The surface that this nanobody covers on ribosomal silencing factor RsfS, from Bacteroidota, spans several strands, nearby loops and a helical stretch. It mixes exposed hydrophobic side chains with a few acidic ones. All structures and binding changes described here come from computation, and none is confirmed by measurement.

Target sequence: MIKNRNFENQLIVDAVVDSMKSKKAKNIVVMDFGRMRQMVCDYFVICQAANTPQAEAIADSIIYNLRHTPGLHPIGIEGRQNAEWILLDYGSVVVHVFQEKARQFYRIEDLWADAEFTHVAETD

Starting nanobody, numbered sequentially along the chain: EVQLVESGGGLVQPGGSLRLSCAASGRTISNYAMAWFRQAPGQEREFVAGINWNGDITLYADSVRGRFTNSRDNSKNTLYLQMNSLRAEDTAVYYCAAGDRRSIYRGLIPNAYDYWGQGTLVTVSS

Backbone model:
Amino acid sequence: MIKNRNFENQLIVDAVVDSMKSKKAKNIVVMDFGRMRQMVCDYFVICQAANTPQAEAIADSIIYNLRHTPGLHPIGIEGRQNAEWILLDYGSVVVHVFQEKARQFYRIEDLWADAEFTHVAETD
Amino acid sequence: EVQLVESGGGLVQPGGSLRLSCAASGRTISNYAMAWFRQAPGQEREFVAGINWNGDITLYADSVRGRFTNSRDNSKNTLYLQMNSLRAEDTAVYYCAAGDRRSIYRGLIPNAYDYWGQGTLVTVSS
Repeated sequence: MIKNRNFENQLIVDAVVDSMKSKKAKNIVVMDFGRMRQMVCDYFVICQAANTPQAEAIADSIIYNLRHTPGLHPIGIEGRQNAEWILLDYGSVVVHVFQEKARQFYRIEDLWADAEFTHVAETD
Repeated sequence: EVQLVESGGGLVQPGGSLRLSCAASGRTISNYAMAWFRQAPGQEREFVAGINWNGDITLYADSVRGRFTNSRDNSKNTLYLQMNSLRAEDTAVYYCAAGDRRSIYRGLIPNAYDYWGQGTLVTVSS
């Protein structure tokens, strides 16, 4: 029942995280909303970029890689113009790419603190 | 198209209470994320409270947590903000905002929302 939803979502989450790592994103966090059934999405995947070019590169890498495997396109993209906080909406998985100042200012992890958090180990 | 009309603002003493309402028309709000923002003179609009489409999730700015309660009644197509223990710094024009369900993901910023009311003034003063 809920296991099929988590399996497919985990593949998407893993692809997003791998794309983030490939572009040296920092402080990657997965927020699981599975116990909050009222949410439209199941996961946030959040990371941090040092500057505008890196934020754009991370977002572009995610879009490119998910288009190839597993063949997904975002249903919405927001914040790309100034790249301080980019959102990529894949339906069940929502990606947030922050520059450091915006992440510290908005602190959305605190806003959504009821989610289950996984802090992804950074690449050496 | 959704039209939003706020009401319930007024003059109140510090420590007092007000209840704001946001009546929606044109469409039902049952599929919309909703929020309250406020704007004091010379400041940008500031997030106050957000609520998801069915009311099960509410989000609050730190400055109002514990004092304000955001709620919705989809059957009456209305959003409410109960404001208790009011302070002078709560003085502002309060705006109701609505967007699709995904608006809640960036619900702290005004650009996340597509529809706005005209605002209702709350003044907290002796």

Each design adds mutations to the running best, initially this sequence, and is compared with it.

## Design 1: D56Y and R102I

With D56Y in CDR2 and R102I in CDR3, predicted affinity falls. Binder D56 touches target Q38, and binder R102 forms a salt bridge with target D89. Isoleucine cannot pair with an acid, a possible reason the variant finds no reliable pose. Neither mutation is kept.

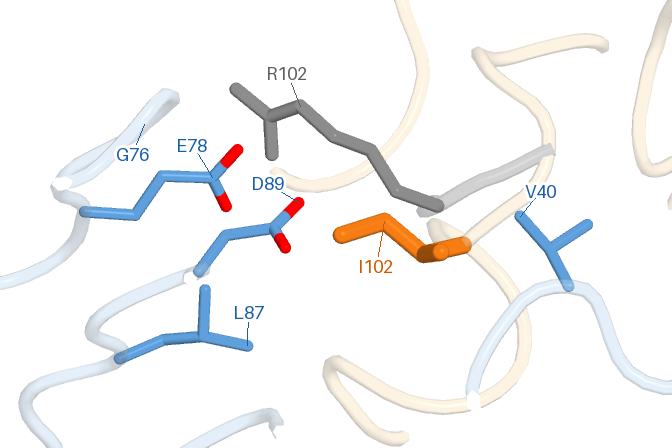
R102I, overlaid on the earlier pose near target V40 and D89, with the old side chain gray, the new one orange and target residues blue. Each close-up shows one of several predicted models, with close polar atoms joined by dashes; the text follows the consensus of the predictions, so the two can differ.

## Design 2: L108M and I109L

The CDR3 pair L108M and I109L is predicted to strengthen binding. Both positions keep their contact with target Y106 and now reach target W85. M108 also retains target L111 and adds target I108. The reshaped side chains probably cover this hydrophobic patch more fully, and both carry forward.

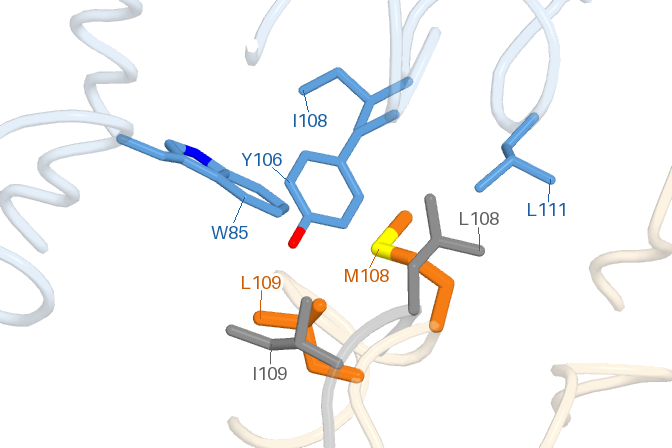
L108M and I109L with target W85, Y106, I108 and L111.

## Design 3: Y105G

Y105G, in CDR3, sends computed binding sharply down. The tyrosine rests against target C41, F44 and V94. Glycine removes that packing and may loosen the loop, and no dependable pose emerges. Y105 stays.

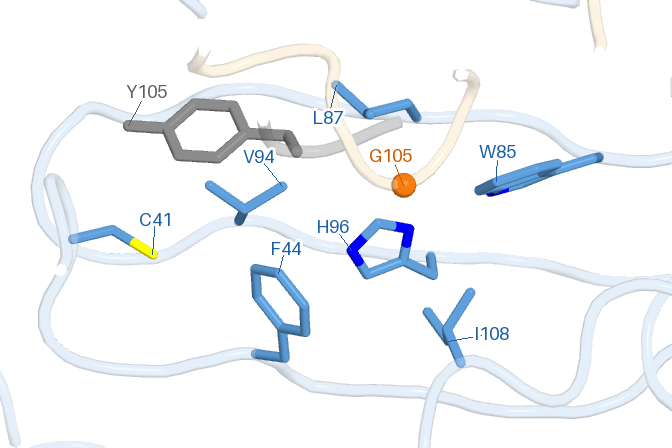
Y105G near target C41, F44 and V94.

## Design 4: N52D and R106F

For N52D in CDR2 with R106F in CDR3, the predicted effect is strongly negative. Binder N52 has no steady target contact, whereas R106 lies along target W85 and L87 and pairs with E78. Losing that charge pair may contribute to the unresolved pose, though N52D could too. Both are dropped.

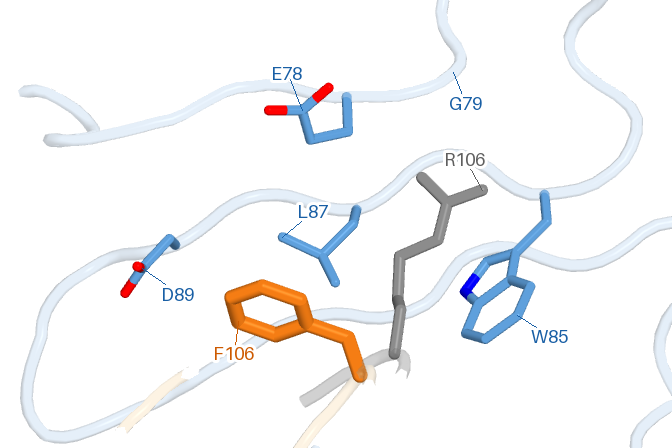
R106F near target E78, W85 and L87.

## Design 5: L59K and L109F

Predicted affinity falls steeply with L59K in CDR2 and L109F, so neither is kept. Binder L59 meets target L111 and W112, unpromising neighbors for a charge. Phenylalanine may also be too bulky where L109 meets target W85 and Y106. The uncertain pose cannot separate these explanations.

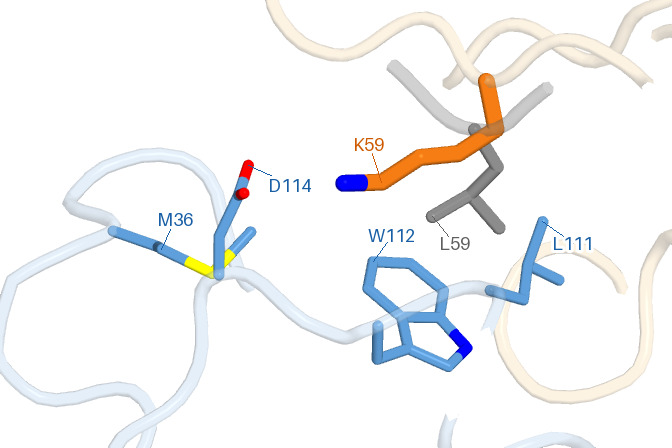
L59K near target M36, L111 and W112.

## Design 6: R102K and R106H

Combining R102K and R106H is computed to be highly unfavorable. The arginines pair with target D89 and E78, respectively. Lysine keeps the charge but lacks arginine's forked hydrogen-bonding tip, while histidine is shorter and mostly neutral. Either may unsettle the pose, now unreliable, and both arginines stay.

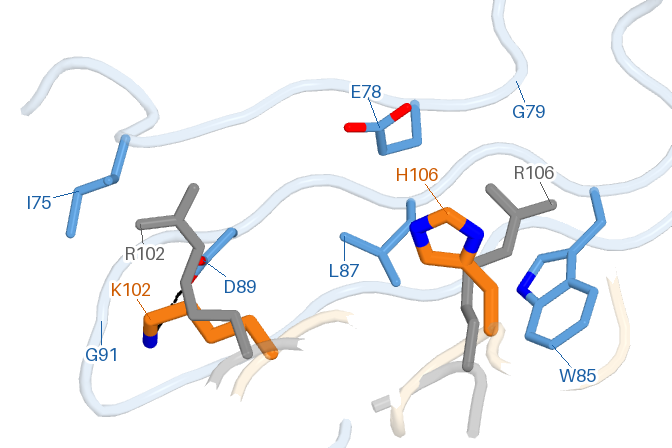
R102K and R106H near target E78, W85, L87 and D89.

## Design 7: Y105I

With Y105I, predicted affinity rises markedly, giving a new running best. Isoleucine keeps target F44 and V94 and trades C41 for V40. Binder I104 also gains contact with V40, and binder R102 gains a hydrogen bond to its backbone. A compact hydrophobic group seems to let CDR3 settle closer while still filling the site.

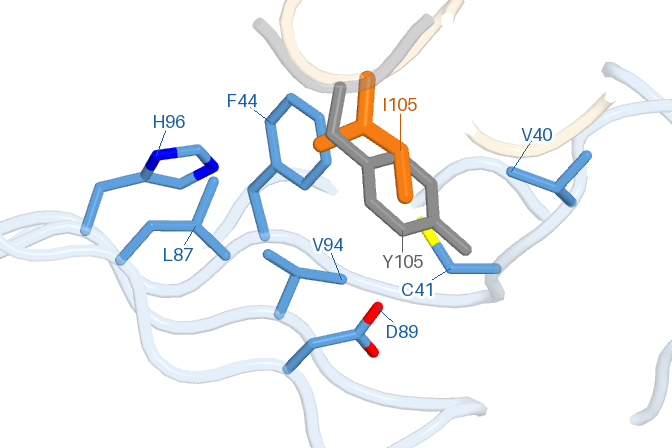
Y105I among target V40, C41, F44 and V94.

## Design 8: N52L and W53Q

The CDR2 mutations N52L and W53Q are predicted to weaken binding greatly and are discarded. Both original residues only graze target Q38, and the variant has no trustworthy pose. Such light contacts do not explain the loss; these residues may support the loop's shape.

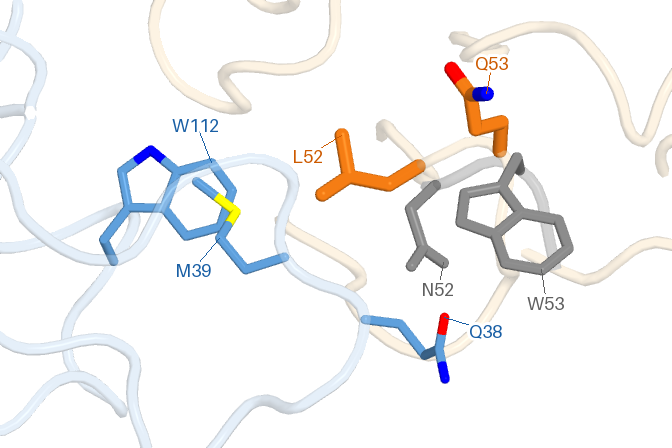
N52L and W53Q, overlaid on the earlier pose near target Q38, M39 and W112.

## Design 9: R101Y and R102L

Computed binding goes far down with R101Y and R102L in CDR3. Binder R101 merely brushes target V40, but R102 now hydrogen-bonds to the backbone of target V40 and G91 besides pairing with D89. Leucine's side chain offers no polar bonds, which may explain why no clear pose forms. Both are rejected.

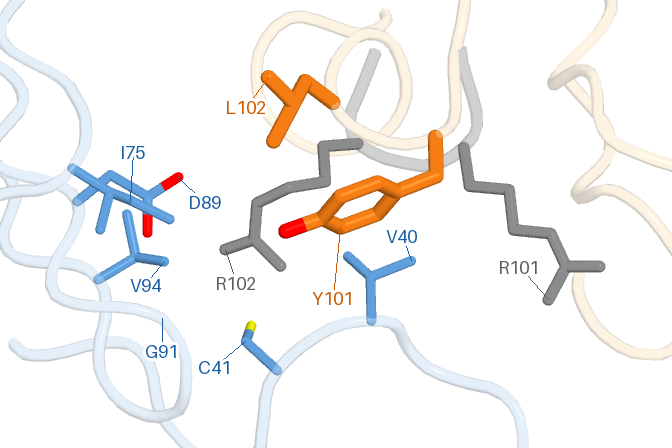
R101Y and R102L, overlaid on the earlier pose near target V40, D89 and G91.

## Design 10: I105T

The predicted effect of I105T is strongly negative. Threonine is branched like isoleucine, but it is smaller and would bring a hydroxyl among target V40, F44 and V94. The pose becomes uncertain, suggesting that this site needs hydrophobic bulk. I105 stays.

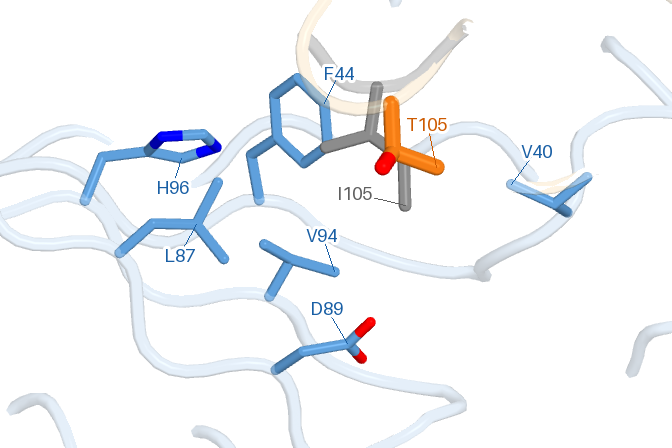
I105T, overlaid on the earlier pose near target V40, F44 and V94.

## Design 11: R106I and L109S

R106I with L109S is predicted to weaken binding severely. Here binder R106 contacts target E78, W85 and L87, and L109 meets target W85 and Y106. Shortening both probably uncovers much of this patch, and the variant cannot be placed reliably. Neither carries forward.

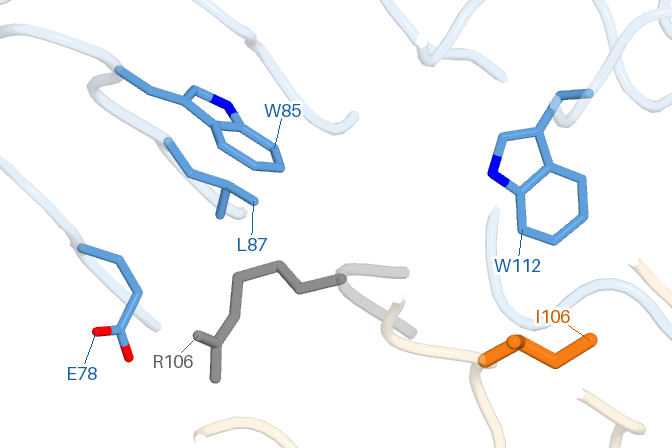
R106I, overlaid on the earlier pose near target E78, W85 and L87.

## Design 12: D56E and R101Y

D56E with R101Y makes predicted affinity fall a long way, and both are dropped. Binder D56 touches target Q38, and R101 skims target V40. These modest contacts leave the loss of a reliable pose unexplained.

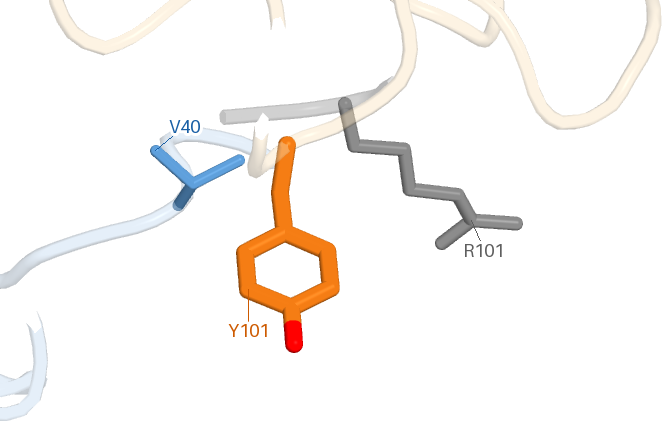
R101Y, overlaid on the earlier pose beside target V40.

## Design 13: R102Q

On its own, R102Q is computed to be very unfavorable. Glutamine can donate hydrogen bonds, but it is shorter than arginine and uncharged. It probably cannot link target D89 with the backbone of V40 and G91, and no convincing pose appears. R102 is retained.

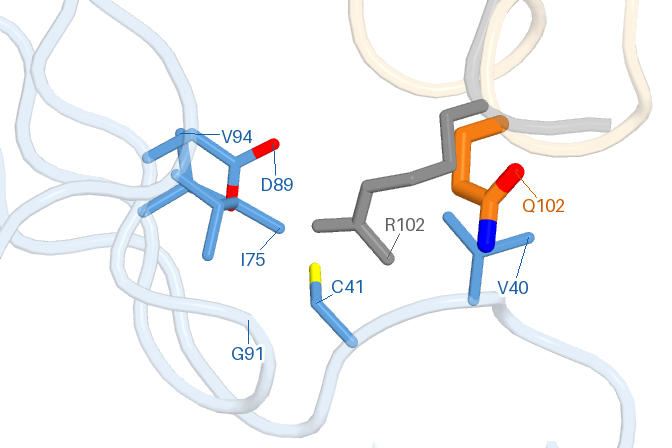
R102Q, overlaid on the earlier pose near target V40, D89 and G91.

## Design 14: N54A and D56T

Computed binding goes up with N54A and D56T in CDR2, and both join the running best. A54 keeps the contact with target Q38. Where aspartate only touched Q38, T56 hydrogen-bonds to it and to the backbone of target R37. Binder N52 also gains a hydrogen bond to the Q38 backbone. This network plausibly explains the gain, though neither mutation is tested alone.

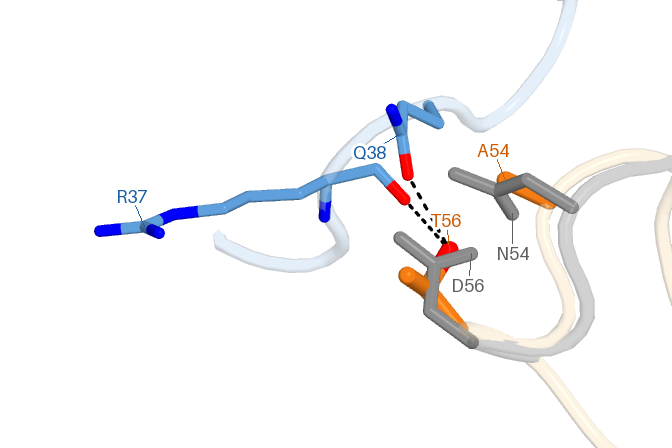
N54A and D56T with target R37 and Q38.

## Design 15: R102H and I104M

For R102H and I104M in CDR3, the predicted effect is heavily negative. Histidine only grazes target V40 and D89, losing arginine's salt bridge and backbone hydrogen bonds. M104 keeps target W112 but loses V40. Binder R106 regains its salt bridge with target E78 and its contact with W85, apparently too little to compensate. Both mutations are discarded.

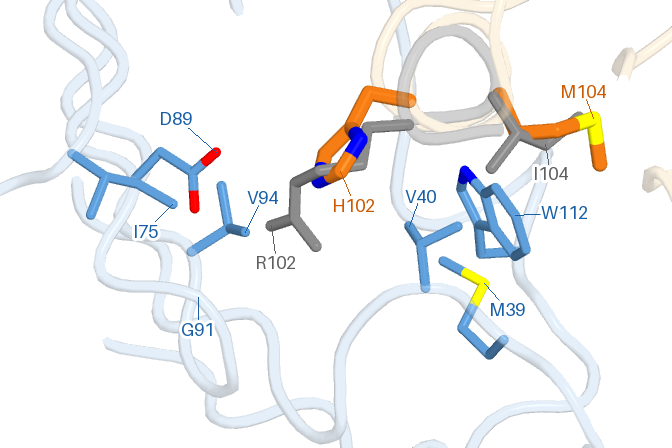
R102H and I104M near target V40, D89, G91 and W112.

## Design 16: T56L

T56L is predicted to weaken binding. Leucine still touches target Q38, but the hydrogen bonds to Q38 and the R37 backbone disappear. This suggests that threonine's hydroxyl matters more here than hydrophobic surface, and T56 stays.

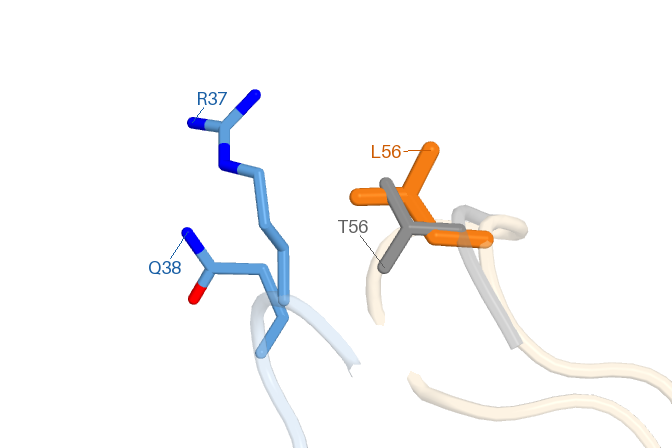
T56L beside target R37 and Q38.

## Design 17: N52F and T56I

With N52F and T56I, predicted affinity falls sharply. The original residues hydrogen-bond to target R37 and Q38, which neither new side chain can do. Losing that network, or crowding it with phenylalanine, may explain the ill-defined pose. Neither is kept.

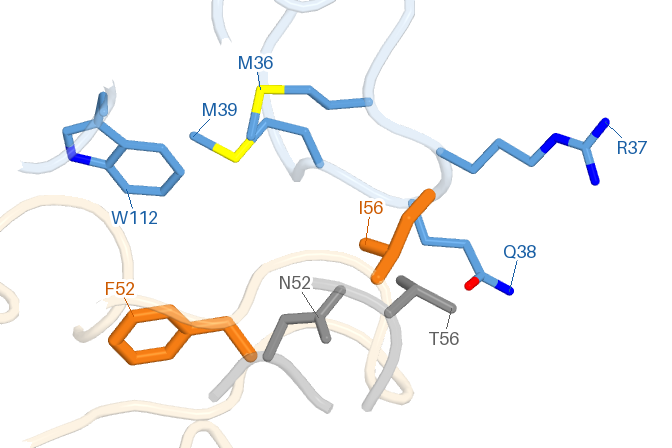
N52F and T56I, overlaid on the earlier pose near target R37, Q38 and M39.

## What the target wants

The overall best is design 14, carrying N54A, D56T, Y105I, L108M and I109L. Its interface is confidently modelled, and its predicted binding is far stronger than the starting nanobody's.

Final sequence: EVQLVESGGGLVQPGGSLRLSCAASGRTISNYAMAWFRQAPGQEREFVAGINWAGTITLYADSVRGRFTNSRDNSKNTLYLQMNSLRAEDTAVYYCAAGDRRSIIRGMLPNAYDYWGQGTLVTVSS

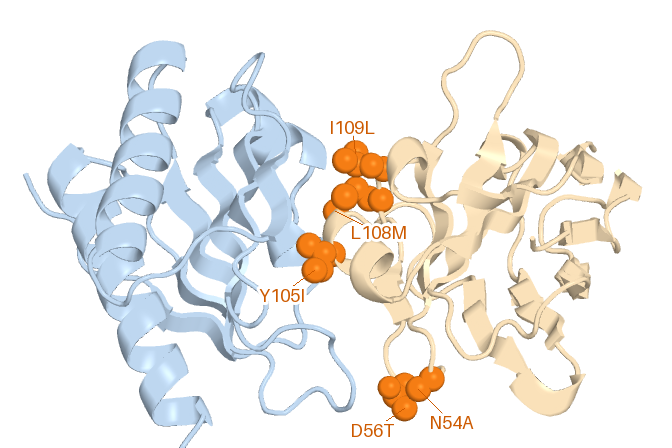
The whole final complex, with the target pale blue, the binder pale orange and side chains that differ from the start as orange spheres.

In CDR3, the predictions favor arginine at binder position 102, reaching target D89 and the backbone of V40 and G91. At 105 they favor a compact hydrophobic side chain against target V40, F44 and V94: isoleucine outdoes tyrosine, while glycine and threonine fare poorly. Binder M108 and L109 together suit the patch around target W85, Y106 and L111. Binder I104 and R106 look worth keeping, although neither is changed alone.

In CDR2, the predictions favor small hydrogen-bonding side chains, N52 and T56, alongside A54 at the target's R37 and Q38 loop. Hydrophobic binder residues I57 and L59 cover target W112. In the framework, F47 meets target L111, and D62 pairs with target R107 but lies near the like-charged D110; neither is varied.

The predictions argue against replacing binder R102, putting a tiny or polar residue at 105, or trading the CDR2 hydrogen bonds for hydrophobic bulk.